User: The target is the C-type lectin domain family 3 member A homolog from Branchiostoma: MKLRETCYKIFYNMKTFYQAGAACRGSAQGGTLAMPRDSETNDFLRAKLNGVYRYFWFGLTYLHREGRSIWIDGTPLSPDKFNAYDLGKPDNQGDCVAYCTSTKIPMWGNGPCLWRAPYICQIIPGQG

The starting nanobody, numbered sequentially rather than by an antibody scheme: EVQLVESGGGLVQAGGSLRLSCVASGIGASLDWMAWYRQPPGNERDWVATIFFGATFYADSVKGRFTVSRDNAKNTLYLQMNSLEPEDTATYYCWDFPNRIWGQGTLVTVSS

Here is the predicted structure of the unmutated complex.
Amino acid sequence: MKLRETCYKIFYNMKTFYQAGAACRGSAQGGTLAMPRDSETNDFLRAKLNGVYRYFWFGLTYLHREGRSIWIDGTPLSPDKFNAYDLGKPDNQGDCVAYCTSTKIPMWGNGPCLWRAPYICQIIPGQG
Amino acid sequence: EVQLVESGGGLVQAGGSLRLSCVASGIGASLDWMAWYRQPPGNERDWVATIFFGATFYADSVKGRFTVSRDNAKNTLYLQMNSLEPEDTATYYCWDFPNRIWGQGTLVTVSS
């Protein structure tokens, strides 16, 4: 799957969040967990999700004790930036963020990082 | 408990290079998700670079000049800093995301 200059792939072999991060790196040169930072990317990815699976990991974490969301590249998700958290999320259920398919339109939810789920990788061609 | 120790800082002329090291030790230490930050004199701590399972990310101000890398055998995270400028003067810290631990910092001074 490609949107602009970024390729995305969904993997269905169930992994914990950190195992998914490692698997994205091992699946392609320059691979990592997807970081949907705008509504166009978010809509592109969530339209591809198979509703048989309840959660899909992507590259966002939530530090519930500090009330902060952080992308895996270390940059914060600021309150004035795009997010797609479901109503009542993020909460204290866990520090890792996934698409949740329990709603008609998948939204972001947080949960325990040791849960096993499908995951979404991204690759920017030419990265190394 | 995890501990991080930075080294390699010092005084360098503008245009010069330095390599910083961050040695991680203790139970639970890993180099899978770590970052470099810097704190210029009298200012807040700024993000510099992150490594996440081998993927690297850089602040715009350092792209093309700085390179983060790791040596898992030595439990060491590196920051190679090239083409140094006076505005790169700061105390540099490494950060471990899973354990939420800072190192003590190493001072880099870039003179004109």

All structures and binding outcomes here are computed predictions, not measurements.

In the binder's CDR2, Gly54's backbone hydrogen-bonds to target Arg25, while Ala55 grazes target Arg25, Gly31 and Thr32. Do Gly54→Arg and Ala55→Ser together do anything to binding?

Expert: Yes, they weaken predicted binding. Ser55 hydrogen-bonds to target Gly31's backbone, but Arg54 lies against target Arg25, suggesting charge repulsion. Binder Arg100 also loses its salt bridge to target Glu66.

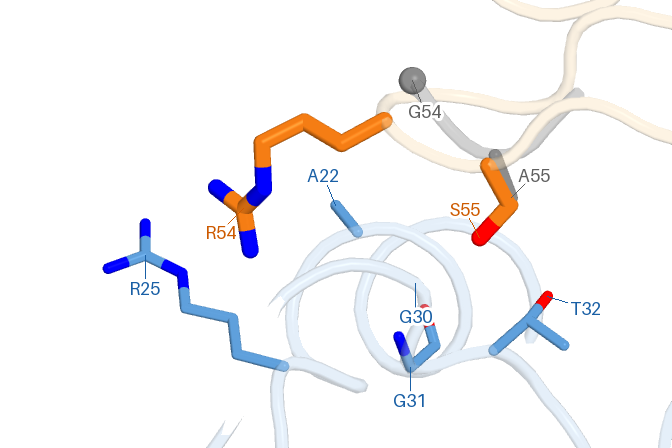
Gly54→Arg and Ala55→Ser near target Arg25 and Gly31, with old side chains gray, new ones orange and target residues blue. Dashes in these pictures mark polar contacts in a single prediction; the text follows the consensus of the predictions, so the two can differ.

User: Binder Phe57, also in CDR2, rests on target Met35 and Asp73. Evaluate Gly54→Glu with Phe57→Lys against the template, our best design so far.

Expert: This variant probably underperforms it by far. It has no reliable docked pose, so contacts cannot explain the drop, and neither mutation can be singled out.

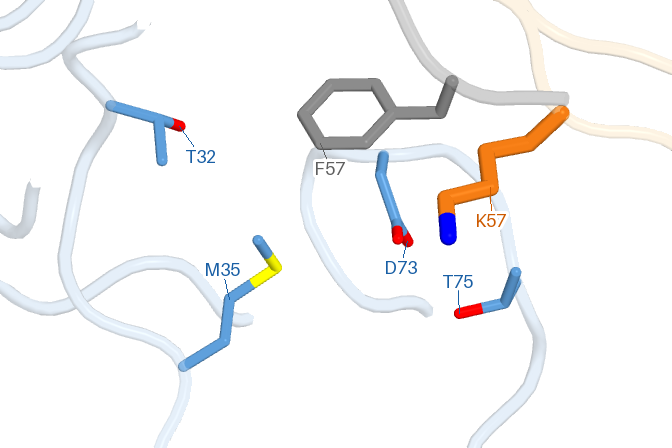
Phe57→Lys near target Met35 and Asp73.

User: CDR1's Trp33 contacts target Tyr18, Thr61 and Ile72, hydrogen-bonding to Ile72's backbone. Is binding impaired by Trp33→Ser with Ala55→Tyr?

Expert: Yes, predicted binding is severely impaired, and no convincing complex forms. Serine presumably cannot fill the indole's space, though a bulky Tyr55 could also interfere.

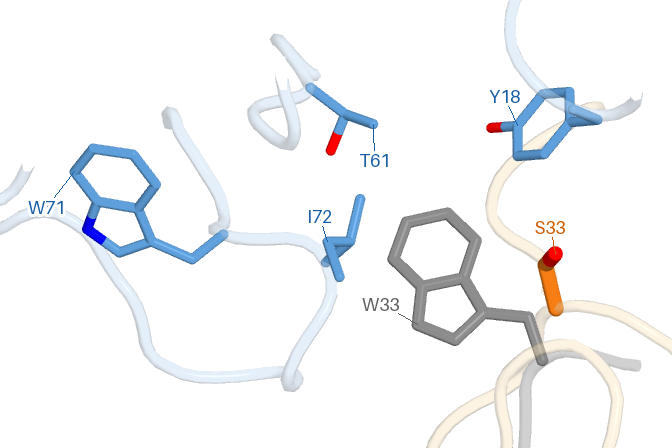
Trp33→Ser near target Tyr18, Thr61 and Ile72.

User: CDR2's Phe53 lies on the target helix at Tyr18, Gly21 and Ala22. Does Phe53→Asp with Gly54→Ser change binding at all?

Expert: Yes, it is predicted to weaken it greatly. The pose is uncertain, but a carboxylate seems ill suited to this largely nonpolar patch. Losing glycine's flexibility may also matter.

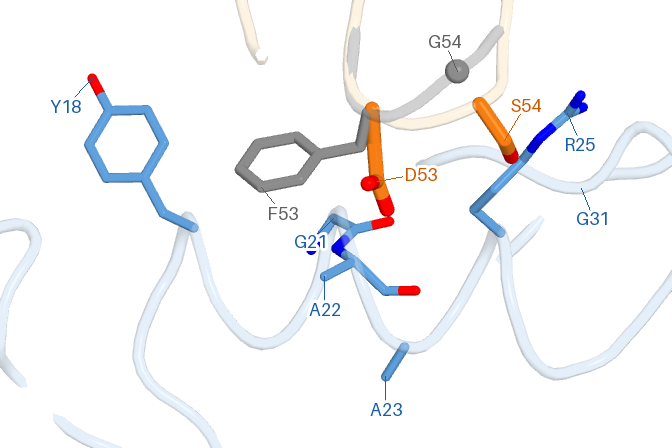
Phe53→Asp and Gly54→Ser, overlaid on the template's pose, near target Tyr18, Ala22 and Arg25.

User: CDR3's Pro98 makes no consistent target contact. How does Pro98→Met compare with the template?

Expert: It probably outperforms it and becomes the new template. Met98 reaches target Tyr18, which binder Phe52 now touches too. Covering that ring more fully apparently outweighs losing the salt bridge from binder Arg100 to target Glu66.

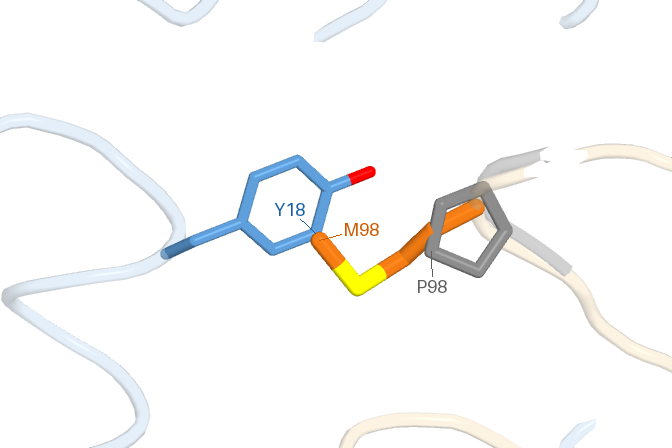
Pro98→Met beside target Tyr18.

User: CDR2's Phe52 now sits among target Tyr18, Gly21, Leu33 and Ile72. Does Phe52→Asp impair binding?

Expert: Yes, drastically in the prediction, which finds no dependable pose. Burying a charge among those mostly hydrophobic residues is likely costly.

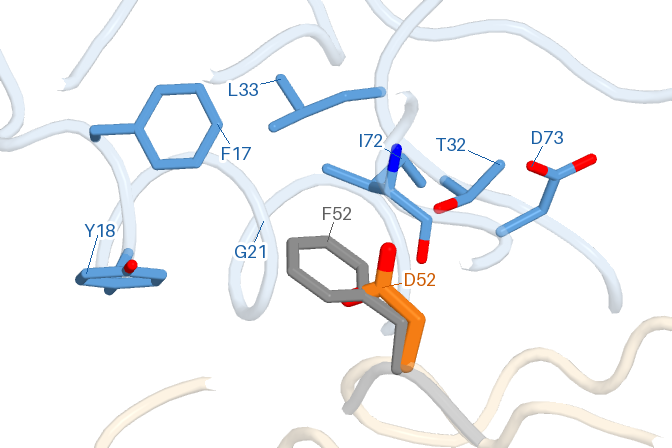
Phe52→Asp, overlaid on the template's pose, near target Tyr18, Leu33 and Ile72.

User: Does Phe52→Leu, at that same site, make any difference?

Expert: Yes, expected binding is much weaker, again without a settled pose. Hydrophobicity alone seems insufficient; the site may need a ring's size and flatness.

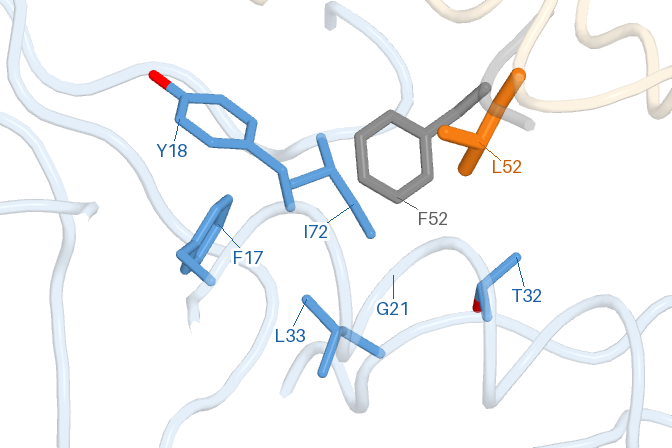
Phe52→Leu near target Gly21, Leu33 and Ile72.

User: Evaluate Phe53→Leu, replacing the ring that covers target Tyr18, Gly21 and Ala22.

Expert: It probably falls far short of the template. Leu53 keeps the first two contacts but misses Ala22, and binder Phe52 loses target Leu33. The smaller side chain may both cover less helix and unsettle its neighbor.

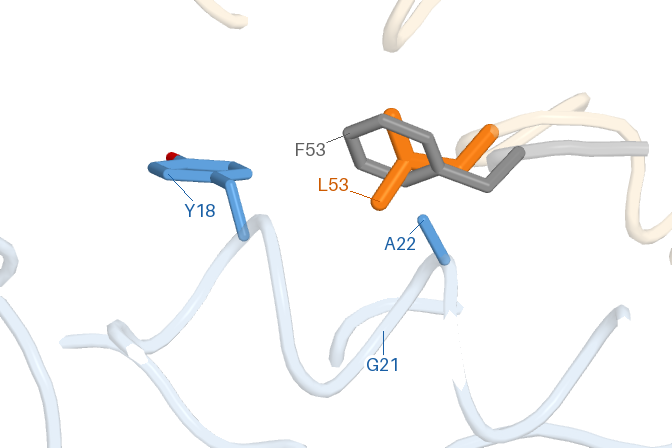
Phe53→Leu beside target Tyr18, Gly21 and Ala22.

User: Is binding impaired by Trp33→Arg with Gly54→Gln? The tryptophan touches target Tyr18, Thr61 and Ile72, and the glycine bonds to target Arg25.

Expert: Yes, modelled binding suffers badly, and the binder's placement is unresolved. Arginine may be a poor substitute for the broad indole, or glutamine may distort CDR2.

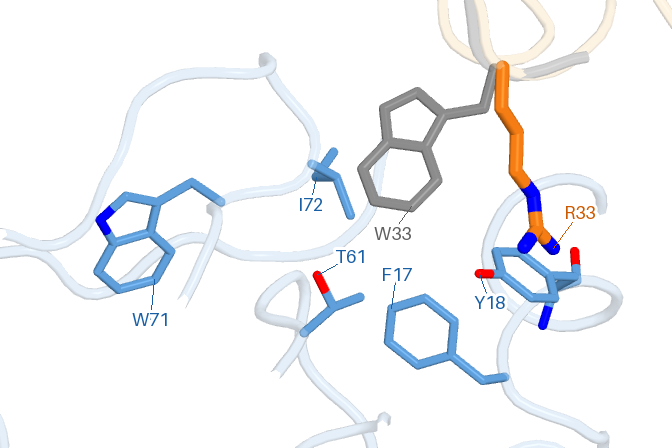
Trp33→Arg, overlaid on the template's pose, near target Tyr18, Thr61 and Ile72.

User: Do Phe52→Met and Ala55→Leu affect binding? They replace the ring against target Leu33 and Ile72 and the methyl skimming target Gly31.

Expert: Yes, computed binding weakens sharply, with no trustworthy pose. That fits a need for an aromatic residue at binder position 52, although Leu55 may contribute.

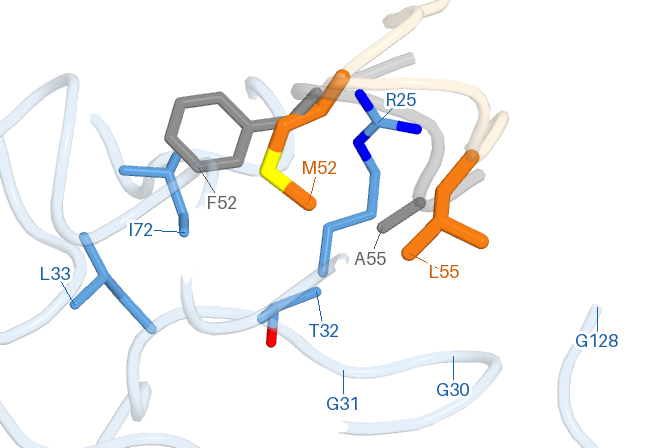
Phe52→Met and Ala55→Leu near target Gly31, Leu33 and Ile72.

User: Binder Phe57 currently touches target Met35, Ile72 and Asp73. Assess Phe57→Ile against the template.

Expert: It probably does far worse. No clear pose emerges to show why, but branched isoleucine may be unable to lie across this surface as a flat ring does.

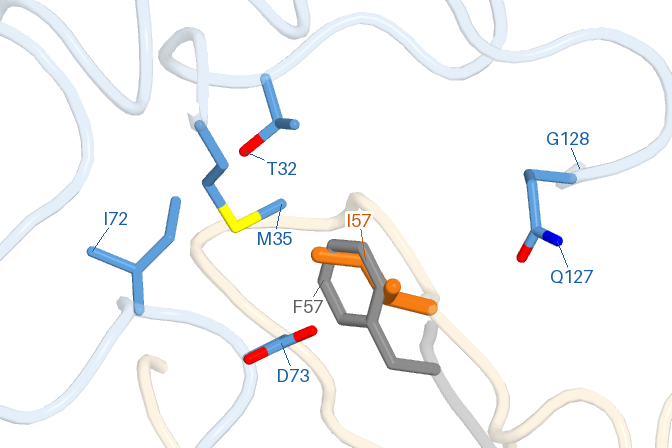
Phe57→Ile near target Met35, Ile72 and Asp73.

User: In CDR2, Ala55 only brushes target Arg25, Gly31 and Thr32, and Tyr58 has no lasting target contact. Is binding impaired by Ala55→Asn with Tyr58→Asn?

Expert: Not at all; predicted binding is enhanced, and both mutations join the template. Asn55 hydrogen-bonds to target Arg25 and the Gly31 backbone while resting against Gly30, so its amide seems to suit this polar edge. Asn58 stays off the target, but an indirect contribution remains possible.

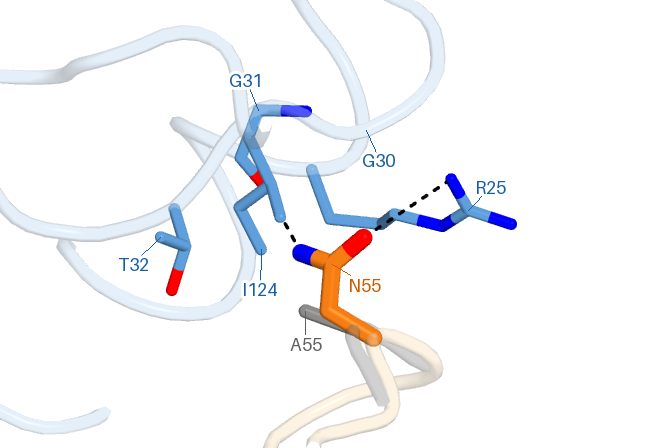
Ala55→Asn near target Arg25, Gly30 and Gly31.

User: Does Phe53→Trp, over target Tyr18, Gly21 and Ala22, do anything to binding?

Expert: Yes, it weakens it in the model. Trp53 keeps those contacts and adds a backbone hydrogen bond to target Arg25, while binder Trp33 and Trp47 gain target Phe17 and Asp73, respectively. However, binder Phe52, Phe57 and Phe97 lose their respective contacts with target Tyr18, Ile72 and Gly74. The larger ring may shift the interface at a net cost.

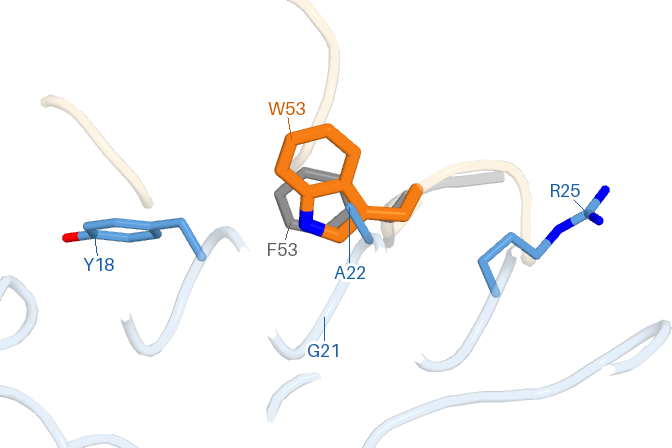
Phe53→Trp beside target Tyr18, Ala22 and Arg25.

User: Evaluate Phe52→Leu with Phe53→Trp, changing both rings that meet target Tyr18 and Gly21.

Expert: The pair probably trails the template by a wide margin. Trp53 spans the target helix out to Arg25, but Leu52 touches only target Thr32 and Ile72, and binder Phe57 loses target Met35 and Ile72. Gains elsewhere apparently cannot offset leucine's failure to reach the helix.

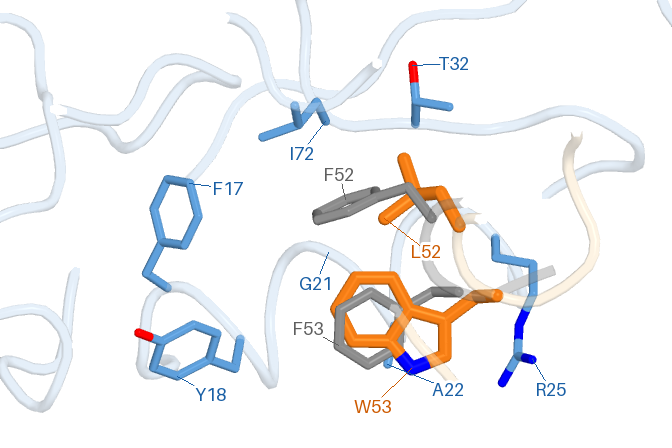
Phe52→Leu and Phe53→Trp near target Tyr18, Arg25, Thr32 and Ile72.

User: Binder Asn55 engages target Arg25, Gly30 and Gly31, and CDR3's Phe97 rests on target Gly74. Do Asn55→Ser and Phe97→Tyr impair binding?

Expert: Yes, the predicted loss is large. Ser55 retains only the bond to target Gly31, and Tyr97 scarcely reaches target Gly74. Serine may be too short to bridge to target Arg25, but either mutation could be responsible.

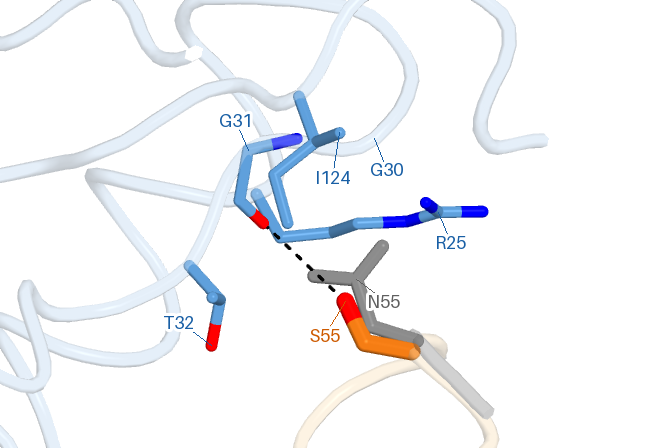
Asn55→Ser near target Arg25, Gly30 and Gly31.

User: Returning to the two rings on target Tyr18 and Gly21, does Phe52→Tyr with Phe53→Trp alter binding?

Expert: Yes, it strengthens predicted binding, and both mutations enter the template. Tyr52 contacts target Gly21, Thr32 and Ile72. Trp53 covers target Tyr18, Gly21, Ala22 and Arg25, with a backbone hydrogen bond to the last. Framework Tyr37 and Trp47 gain hydrogen bonds to the target backbone at Gly74 and Asp73, and binder Trp33 reaches target Phe17, although binder Phe57 loses target Met35 and Ile72.

Since Trp53 fares poorly beside Phe52 or Leu52, tyrosine appears to make the pairing work, perhaps by bridging the helix and the Thr32 loop of the target.

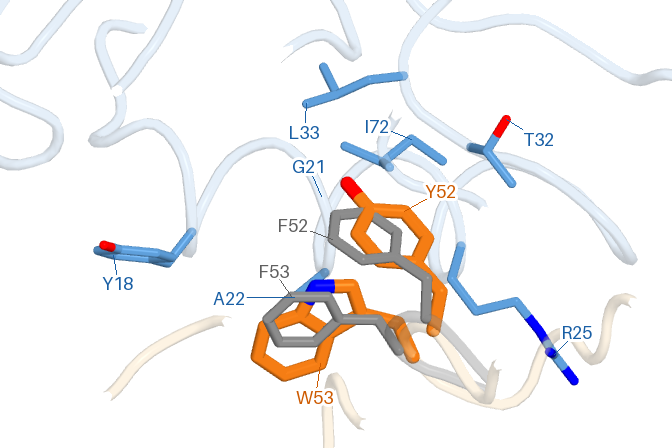
Phe52→Tyr and Phe53→Trp near target Gly21, Arg25, Thr32 and Ile72.

User: Binder Asn55 now touches target Thr32 as well as Arg25, Gly30 and Gly31, and Phe97 still meets target Gly74. Evaluate Asn55→Asp with Phe97→Trp.

Expert: This variant probably underperforms the template heavily, and its pose is unreliable. Aspartate might attract target Arg25, but its side chain cannot donate a hydrogen bond to a backbone carbonyl. Trp97 might also be too bulky.

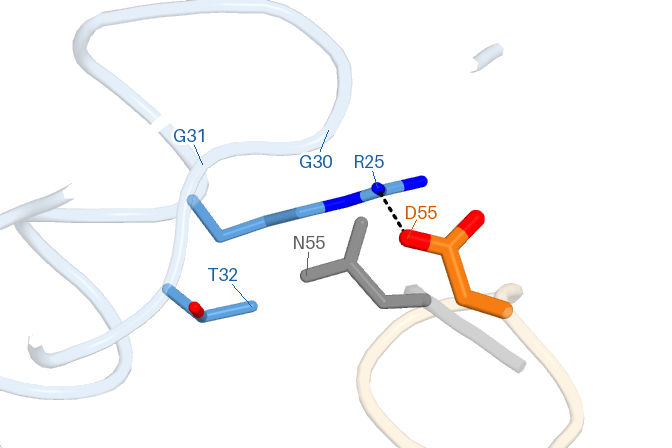
Asn55→Asp near target Arg25, Gly31 and Thr32.

User: Which design is best overall?

Expert: The one carrying Phe52→Tyr, Phe53→Trp, Ala55→Asn, Tyr58→Asn and Pro98→Met. Its interface is confidently modelled, and its predicted binding is far better than the starting nanobody's.

Its sequence is: EVQLVESGGGLVQAGGSLRLSCVASGIGASLDWMAWYRQPPGNERDWVATIYWGNTFNADSVKGRFTVSRDNAKNTLYLQMNSLEPEDTATYYCWDFMNRIWGQGTLVTVSS

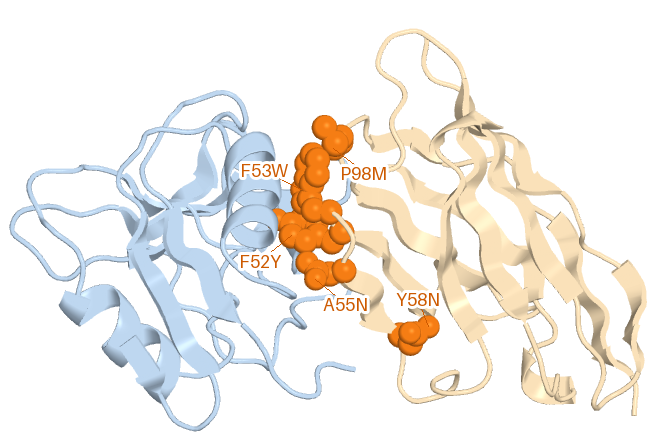
The final complex, with the target pale blue, the binder pale orange and side chains that differ from the start as orange spheres.

User: What does this target want from a binder?

Expert: The predictions favor an aromatic cluster against the target's Phe17–Arg25 helix and Ile72: binder Trp33, with Tyr52 and Trp53 as a pair, and Met98 adding nonpolar cover on target Tyr18. Beside it, they favor binder Gly54 and a neutral amide at 55, hydrogen-bonding to target Arg25 and Gly31. Along the target's Asp73–Thr75 loop, binder Phe57 and Phe97 supply flat rings, while Tyr37, Trp47 and Thr50 bond to the backbone.

They disfavor aliphatic replacements at binder positions 52, 53 and 57, and aspartate at 52. Replacing binder Trp33, Gly54, Asn55 or Phe97 also looks risky, though that evidence comes only from paired mutations.